Engineer: The target is a DUF2007 domain-containing protein from a Verrucomicrobiota bacterium.

Target sequence: MKLLFSSPHSPEVGLLKDLLAQAGIPCEVRNENLYSNFPGVPFQPEIWVLHDDDYPRACEIRDSRAGPSAENRAAWICPVCGEESEGQFEACWNCGTARDAPGG

Starting minibinder: SPEMRAMRRSFYEFHKALARNPHASREETRRLLHKHVPERDRRLAMEEMGMSEDEFVEFHYQHGGARAHQIMVVVFRRMQ

Structure prediction before any mutation:
């Protein structure tokens, strides 16, 4: 089983779940962080692909619904430490500040 | 510390490479880990997380680069 998608926005999770079902890809929605011994990891809905062989197809479906530019979300500058992170990352690699955190 | 910053950068490079490779097998995940992250840094992170190398590879394989990154930035803050 592999984690495909996680978002604080529940409607995004529901839409992707429906697309995977239409494609015949078994998946499971989870609403919790599996690693309870790491406090501070955000709790948010997750989509898990049950069969690992389906994961590449599931990734294509995930990425195609957002269009080609979804993989190319703009790089962002951490408001606390000034380091740059690629668009797919929701936390600063250097200091751990969340992407949407108020400016420092 | 400069050592911790270098460690965080090495894992960032690994997480980027893993996120860009959705077809990565467990073996390819291990290869990317060793390519990007020095042995000392791997050992320190695995010790902090209480994982063997096989468990650490499985963690990255199951979560992918983006989610593993999000968890590991929390781990790195605890190590400082």
């Amino acid at each position: 089983m592999k984690l495909l998608f996680s978002s604080p926005h529940s409607p995004e999770v529901g839409l992707l779940k429906d697309l995977l079902a239409q494609a015949g890809i078994p998946c499971e929605v989870r609403n919790e962080n599996l690693y309870s011994n790491f406090p501070g990891v955000p709790f948010q809905p997750e989509i898990w692909v049950l069969h690992d062989d389906d994961y590449p197809r599931a990734c294509e479906i995930r990425d195609s619904r957002a269009g080609p530019s979804a993989e190319n979300r703009a790089a962002w500058i951490c408001p606390v430490c000034g380091e740059e992170s690629e668009g797919q990352f929701e936390a600063c690699w250097n200091c751990g500040t969340a992407r949407d955190a108020p400016g420092g | 510390s400069p050592e911790m910053r270098a460690m965080r950068r090495s894992f960032y490079e690994f997480h980027k490479a893993l996120a860009r490779n959705p077809h990565a097998s467990r073996e390819e995940t291990r290869r990317l880990l060793h390519k990007h992250v020095p042995e000392r840094d791997r050992r320190l992170a695995m010790e902090e997380m209480g994982m063997s190398e096989d468990e650490f590879v499985e963690f990255h394989y199951q979560h992918g680069g983006a989610r593993a990154h999000q968890i590991m930035v929390v781990v790195f803050r605890r190590m400082q």

Analyst: Every structure and outcome here comes from prediction, and none from measured affinity.

Engineer: The first step is R77Y. The binder's Arg77 only grazes the target's Cys95 and Gly96. What happens?

Analyst: The change is expected to hurt, and the binder can no longer be placed reliably. Such light contacts explain little, though a bulky ring may not fit here.

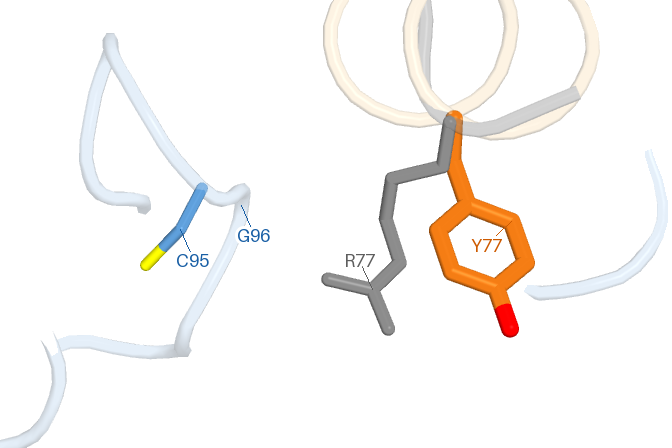
R77Y overlaid on the earlier pose near Cys95 and Gly96, with the old side chain gray, the new one orange and target residues blue. Here and below, any dashes link polar atoms that lie close in one sampled model; only those that persist from model to model count as bonds in the text.

Engineer: Next is R8S/R20E/R26A/R78K. On the target, Arg8 contacts Trp93 and hydrogen-bonds to Asn94, Arg20 and Arg26 form salt bridges with Glu86 and Asp52, and Arg78 brushes Asn37 and Phe38.

Analyst: This is a poorer predicted binder, with no dependable pose. Removing both salt bridges and putting an acid beside the target's Glu86 could be responsible, but the changes can't be separated.

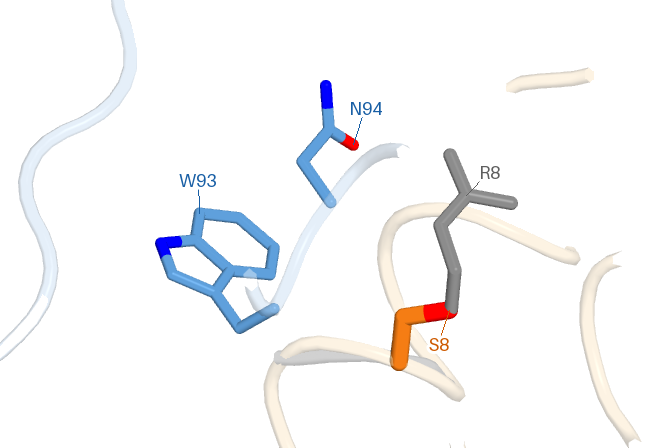
R8S overlaid on the earlier pose, beside the target's Trp93 and Asn94.

Engineer: What about Q62N/H63N/H69R? The binder's Gln62 bonds backbone to backbone with the target's Leu3. His63 lies against the target's Tyr35 and Trp48, and His69 against its Phe89 and Trp93, also bonding to its Ala91 backbone.

Analyst: Together they are predicted to diminish binding, leaving the placement uncertain. The histidine rings may suit those aromatic patches better than their replacements do.

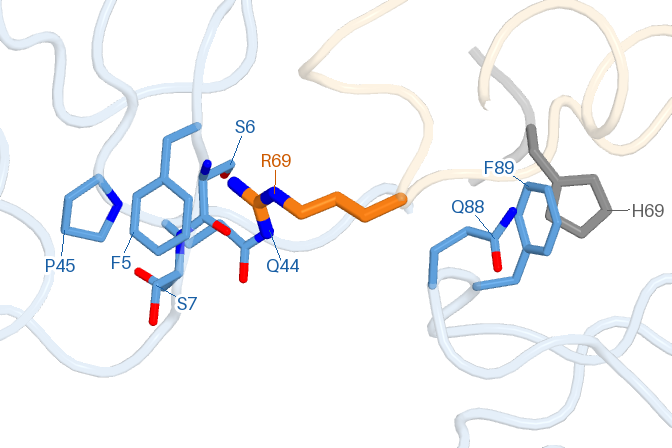
H69R overlaid on the earlier pose, near target residues including Gln44, Gln88 and Phe89.

Engineer: And Y12H/Y61Q/R77K? Besides Arg77, this replaces Tyr12, which touches the target's Phe89 and Trp93 and bonds to its Glu86 backbone, and Tyr61, which touches its Lys2 and hydrogen-bonds to its Asp52.

Analyst: The trio is expected to hurt, and no convincing complex emerges. Each tyrosine offers both a broad ring and a hydrogen bond, so either loss could matter.

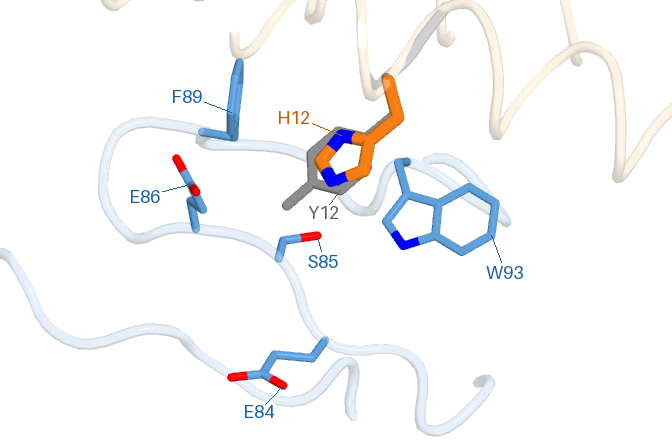
Y12H overlaid on the earlier pose, near the target's Glu86, Phe89 and Trp93.

Engineer: Y61H/R77Y revisits the binder positions facing the target's Lys2 and Asp52, and its Cys95 and Gly96. How does it fare?

Analyst: It is a poorer predicted binder, without a trustworthy pose. R77Y does that alone, so this says little about histidine at 61. The starting design remains the running best.

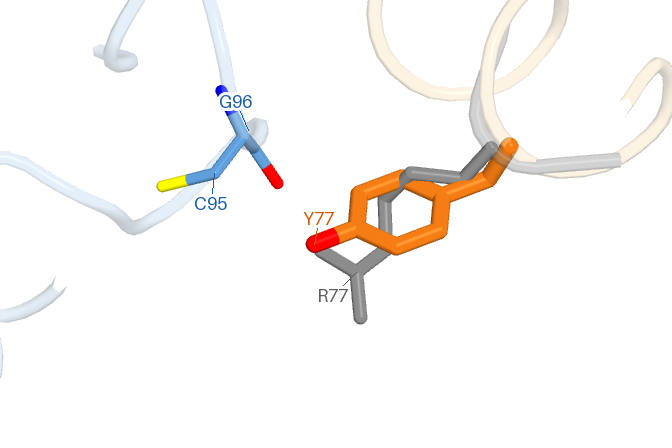
R77Y overlaid on the earlier pose, beside the target's Cys95 and Gly96.

Engineer: Now Q70E/R77T. The binder's Gln70 rests on the target's Pro42, and Arg77 still skims its Cys95 and Gly96.

Analyst: The pair is predicted to boost binding and becomes the running best. Glu70 and Thr77 only graze the target's Glu90 and Cys95, respectively. Elsewhere, the binder's His23, Arg67 and Ile71 gain contacts with the target's Tyr55, Pro42 backbone and Tyr35, in that order. The binder may seat better overall, though neither change can take sole credit.

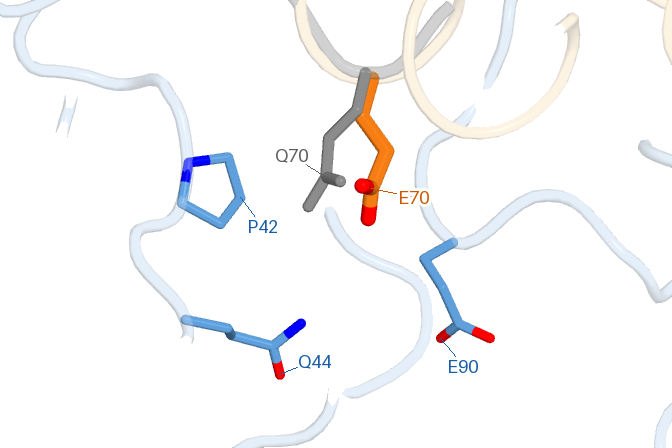
Q70E with the target's Pro42, Gln44 and Glu90.

Engineer: What does A66V do? The binder's Ala66 just reaches the target's Gln88 and Phe89.

Analyst: It gives a better predicted binder and is kept. Val66 sits firmly against the target's Gln88, suggesting that its extra methyl groups fill a small gap.

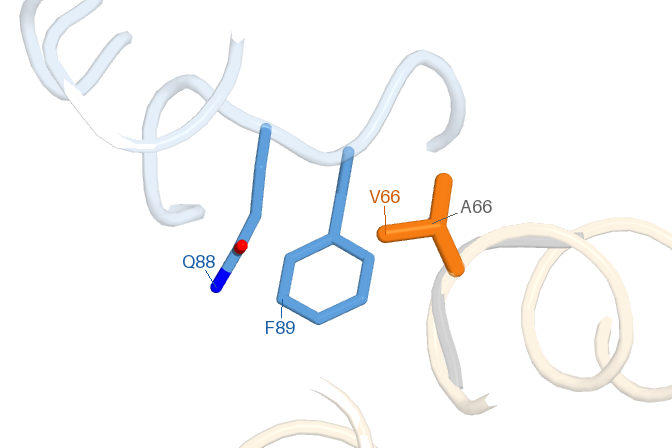
A66V with the target's Gln88 and Phe89.

Engineer: Then H23M/G65A. The binder's loop residue His23 lies on the target's Tyr55, Pro56 and Cys59, while Gly65 brushes its Phe89.

Analyst: Predicted binding is about the same, so the running best stands. Both replacements keep those contacts, and the binder's Pro22 loses a backbone hydrogen bond to the target's Lys2 at no evident cost.

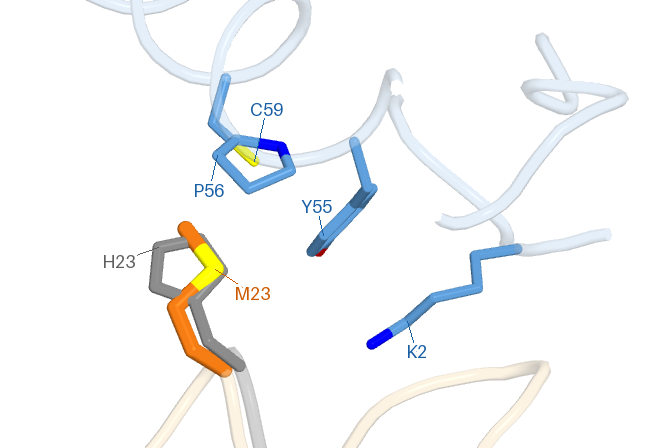
H23M with the target's Lys2, Tyr55, Pro56 and Cys59.

Engineer: How about R5D? The binder's Arg5 forms a salt bridge with the target's Glu83 and leans on its Trp93.

Analyst: That is expected to hurt. Asp5 finds no lasting contact, and the binder's Arg8 loses its side-chain bond to the target's Asn94. A short acid probably can't reach the tryptophan and is repelled by the glutamate.

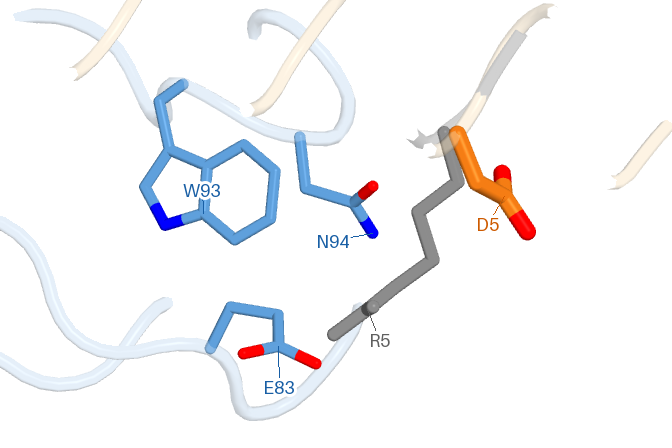
R5D with the target's Glu83, Trp93 and Asn94.

Engineer: And H23M alone, where the histidine meets the target's Tyr55, Pro56 and Cys59?

Analyst: Predicted binding is essentially unchanged, and the change isn't kept. Met23 covers the same residues, and the binder's Arg78 picks up the target's Pro39. This largely nonpolar patch seems to accept either side chain.

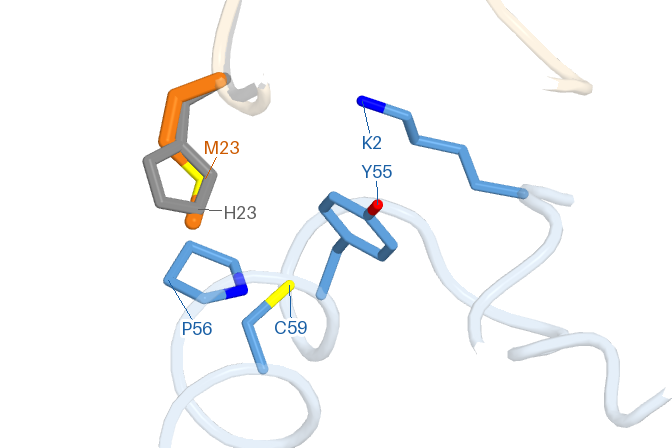
H23M alone, with the target's Lys2, Tyr55, Pro56 and Cys59.

Engineer: Next comes K35E/M46A/Q62E. The binder's Lys35 and Met46 have no lasting target contact. Gln62 has its backbone bond to the target's Leu3 and now touches its Trp48.

Analyst: This better predicted binder becomes the running best. Glu62 keeps both contacts, and the other two stay off the interface. The binder's Phe59 and Val74 gain the target's Tyr35 and Phe38, while its His15 and Met49 lose contacts and Arg8 loses its side-chain bond. The acid at 62 might complement the target's nearby Lys2, but the contacts don't settle the cause.

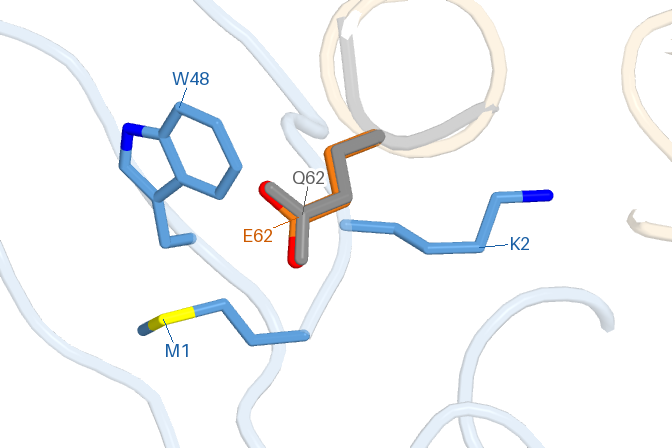
Q62E with the target's Met1, Lys2 and Trp48.

Engineer: What of K16R? The binder's Lys16 runs along the target's Glu86 and Phe89.

Analyst: It is predicted to diminish binding. Arg16 keeps the same partners and charge, so the contacts offer no explanation.

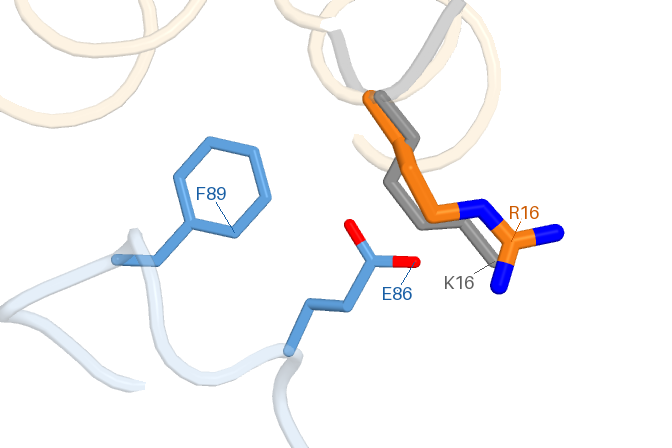
K16R with the target's Glu86 and Phe89.

Engineer: And P22Y? The binder's Pro22 makes a backbone hydrogen bond to the target's Lys2.

Analyst: The result is a poorer predicted binder. Tyr22 trades that bond for contact with the target's Cys59, and the binder's His23 loses both Cys59 and Tyr55. The ring may crowd out its neighbor, or the loop may need proline's rigidity.

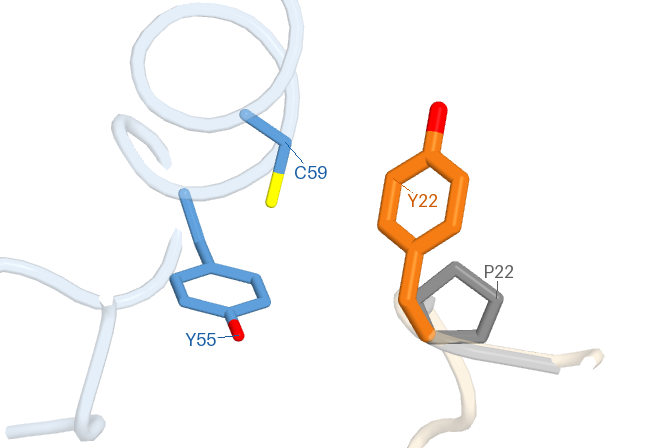
P22Y with the target's Tyr55 and Cys59.

Engineer: Now Y61L/E62K/E70M/V75R. On the target, Tyr61 holds Lys2 and Asp52, Glu62 holds Leu3 and Trp48, Glu70 grazes Pro42, and Val75 rests on Phe38.

Analyst: These are expected to hurt badly. The pose shifts, bringing Met70 against the target's Glu90 and Ala91, while Leu61, Lys62 and Arg75 have no stable partners. The binder's His23 also leaves the target's Tyr55 and Pro56. Several anchors probably give way together.

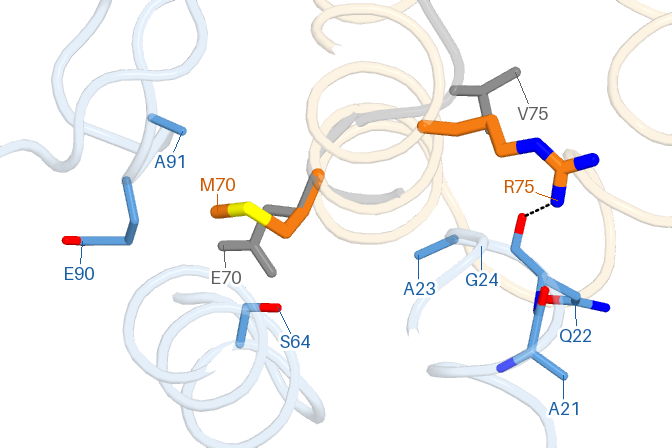
E70M and V75R, with the old binder overlaid on the new pose, near target residues including Gln22, Glu90 and Ala91.

Engineer: What about R8F? The binder's Arg8 lies against the target's Trp93 and Asn94 and bonds to the latter's backbone.

Analyst: It is a far poorer predicted binder, with no reliable placement. Phenylalanine's side chain can't donate that hydrogen bond, which suggests the site needs arginine's long reach and polar tip.

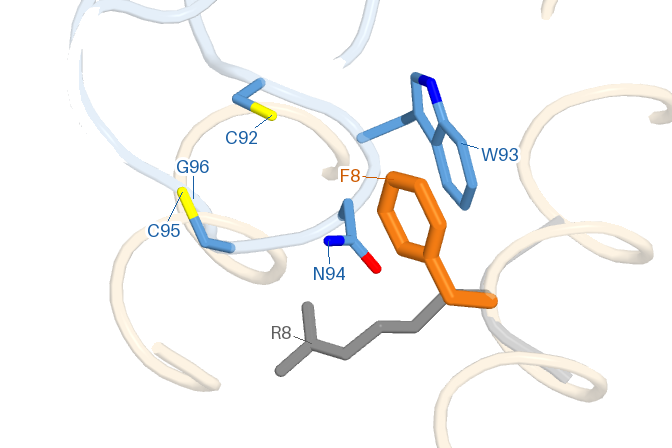
R8F overlaid on the earlier pose, beside the target's Cys92 through Gly96.

Engineer: Then R9F/R20H/E47R/G65A. The binder's Arg9 touches the target's Trp93, Arg20 forms a salt bridge with its Glu86, Gly65 skims its Phe89, and Glu47 has no steady partner.

Analyst: The set is predicted to boost binding and is carried forward. Phe9 stays on the target's Trp93, His20 hydrogen-bonds to its Glu86, and the other two positions keep their roles. The binder's Tyr12, His15 and Ala19 gain the target's Ser85, Phe89 and Gln88, though Pro22 loses its bond. The first helix may fit more closely, but no change is isolated.

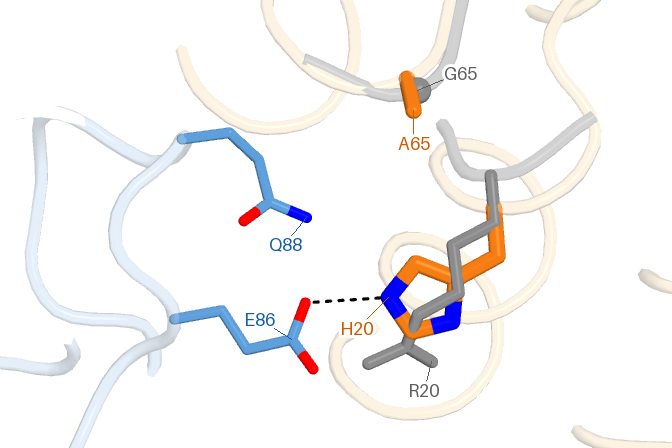
R20H and G65A with the target's Glu86 and Gln88.

Engineer: How does E70R fare? The binder's Glu70 now rests on the target's Pro42.

Analyst: It is predicted to diminish binding sharply. The binder adopts a different pose, with Arg70 against the target's Phe5 and forming salt bridges with its Glu12 and Glu90. The positive charge may draw it toward those acids at the expense of the original fit.

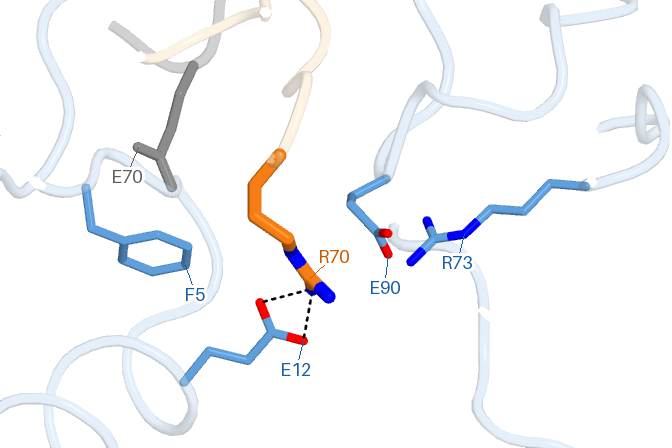
E70R, with the old binder overlaid on the new pose, near the target's Phe5, Glu12, Arg73 and Glu90.

Engineer: And Y61F/E62K? The binder's Tyr61 touches the target's Lys2 and bonds to its Asp52, while Glu62 engages its Leu3 and Trp48.

Analyst: The pair is expected to hurt greatly. Phe61 retains only the target's Lys2, and the binder's Arg26 also loses its salt bridge to Asp52. Lys62 keeps the old contacts, and Arg8 regains its side-chain bond. The missing hydroxyl, a positive charge near the target's Lys2, or both could be responsible.

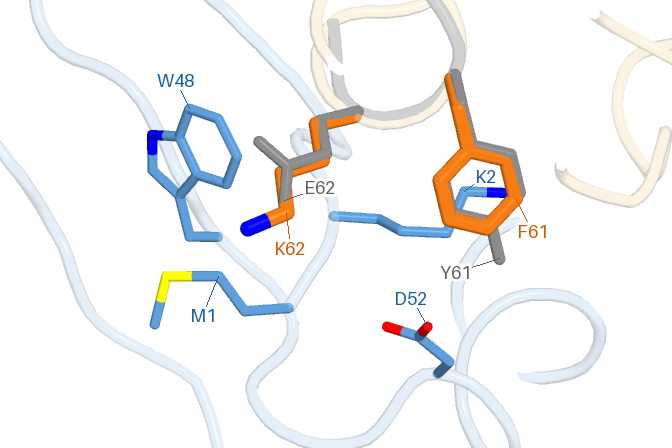
Y61F and E62K with the target's Met1, Lys2, Trp48 and Asp52.

Engineer: Which design is best overall?

Analyst: The one combining Q70E/R77T, A66V, K35E/M46A/Q62E and R9F/R20H/E47R/G65A, a far better predicted binder than the start.

Final sequence: SPEMRAMRFSFYEFHKALAHNPHASREETRRLLHEHVPERDRRLAAREMGMSEDEFVEFHYEHGAVRAHEIMVVVFTRMQ

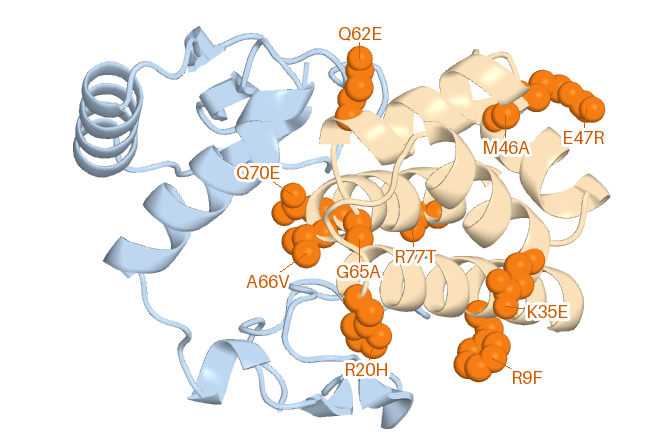
The final complex, with the target pale blue, the binder pale orange and side chains that differ from the start as orange spheres.

Engineer: So what does this target want from a binder?

Analyst: The predictions favor covering the target's Phe89 and Trp93 with rings, here the binder's Phe9, Tyr12, His15 and His69. Around them, they favor the binder's Arg5 at the target's Glu83, Arg8 at its Asn94, Lys16 along its Glu86 and Val66 against its Gln88.

Elsewhere, the favored design holds the target's Asp52 with Tyr61 and Arg26, its Trp48 with Glu62 and His63, and its Glu46 with Arg67. Nonpolar binder residues at 71, 74 and 75 cover the target's Tyr35, Phe38 and Val41, and binder position 23 accepts histidine or methionine. Many of these roles rest on modelled contacts or grouped changes.

Among single changes to the binder, the predictions disfavor aspartate at 5, arginine at 16 or 70, and the aromatics tried at 8, 22 and 77. Replacing Tyr61 or putting lysine at 62 also looks risky, though neither is tested alone.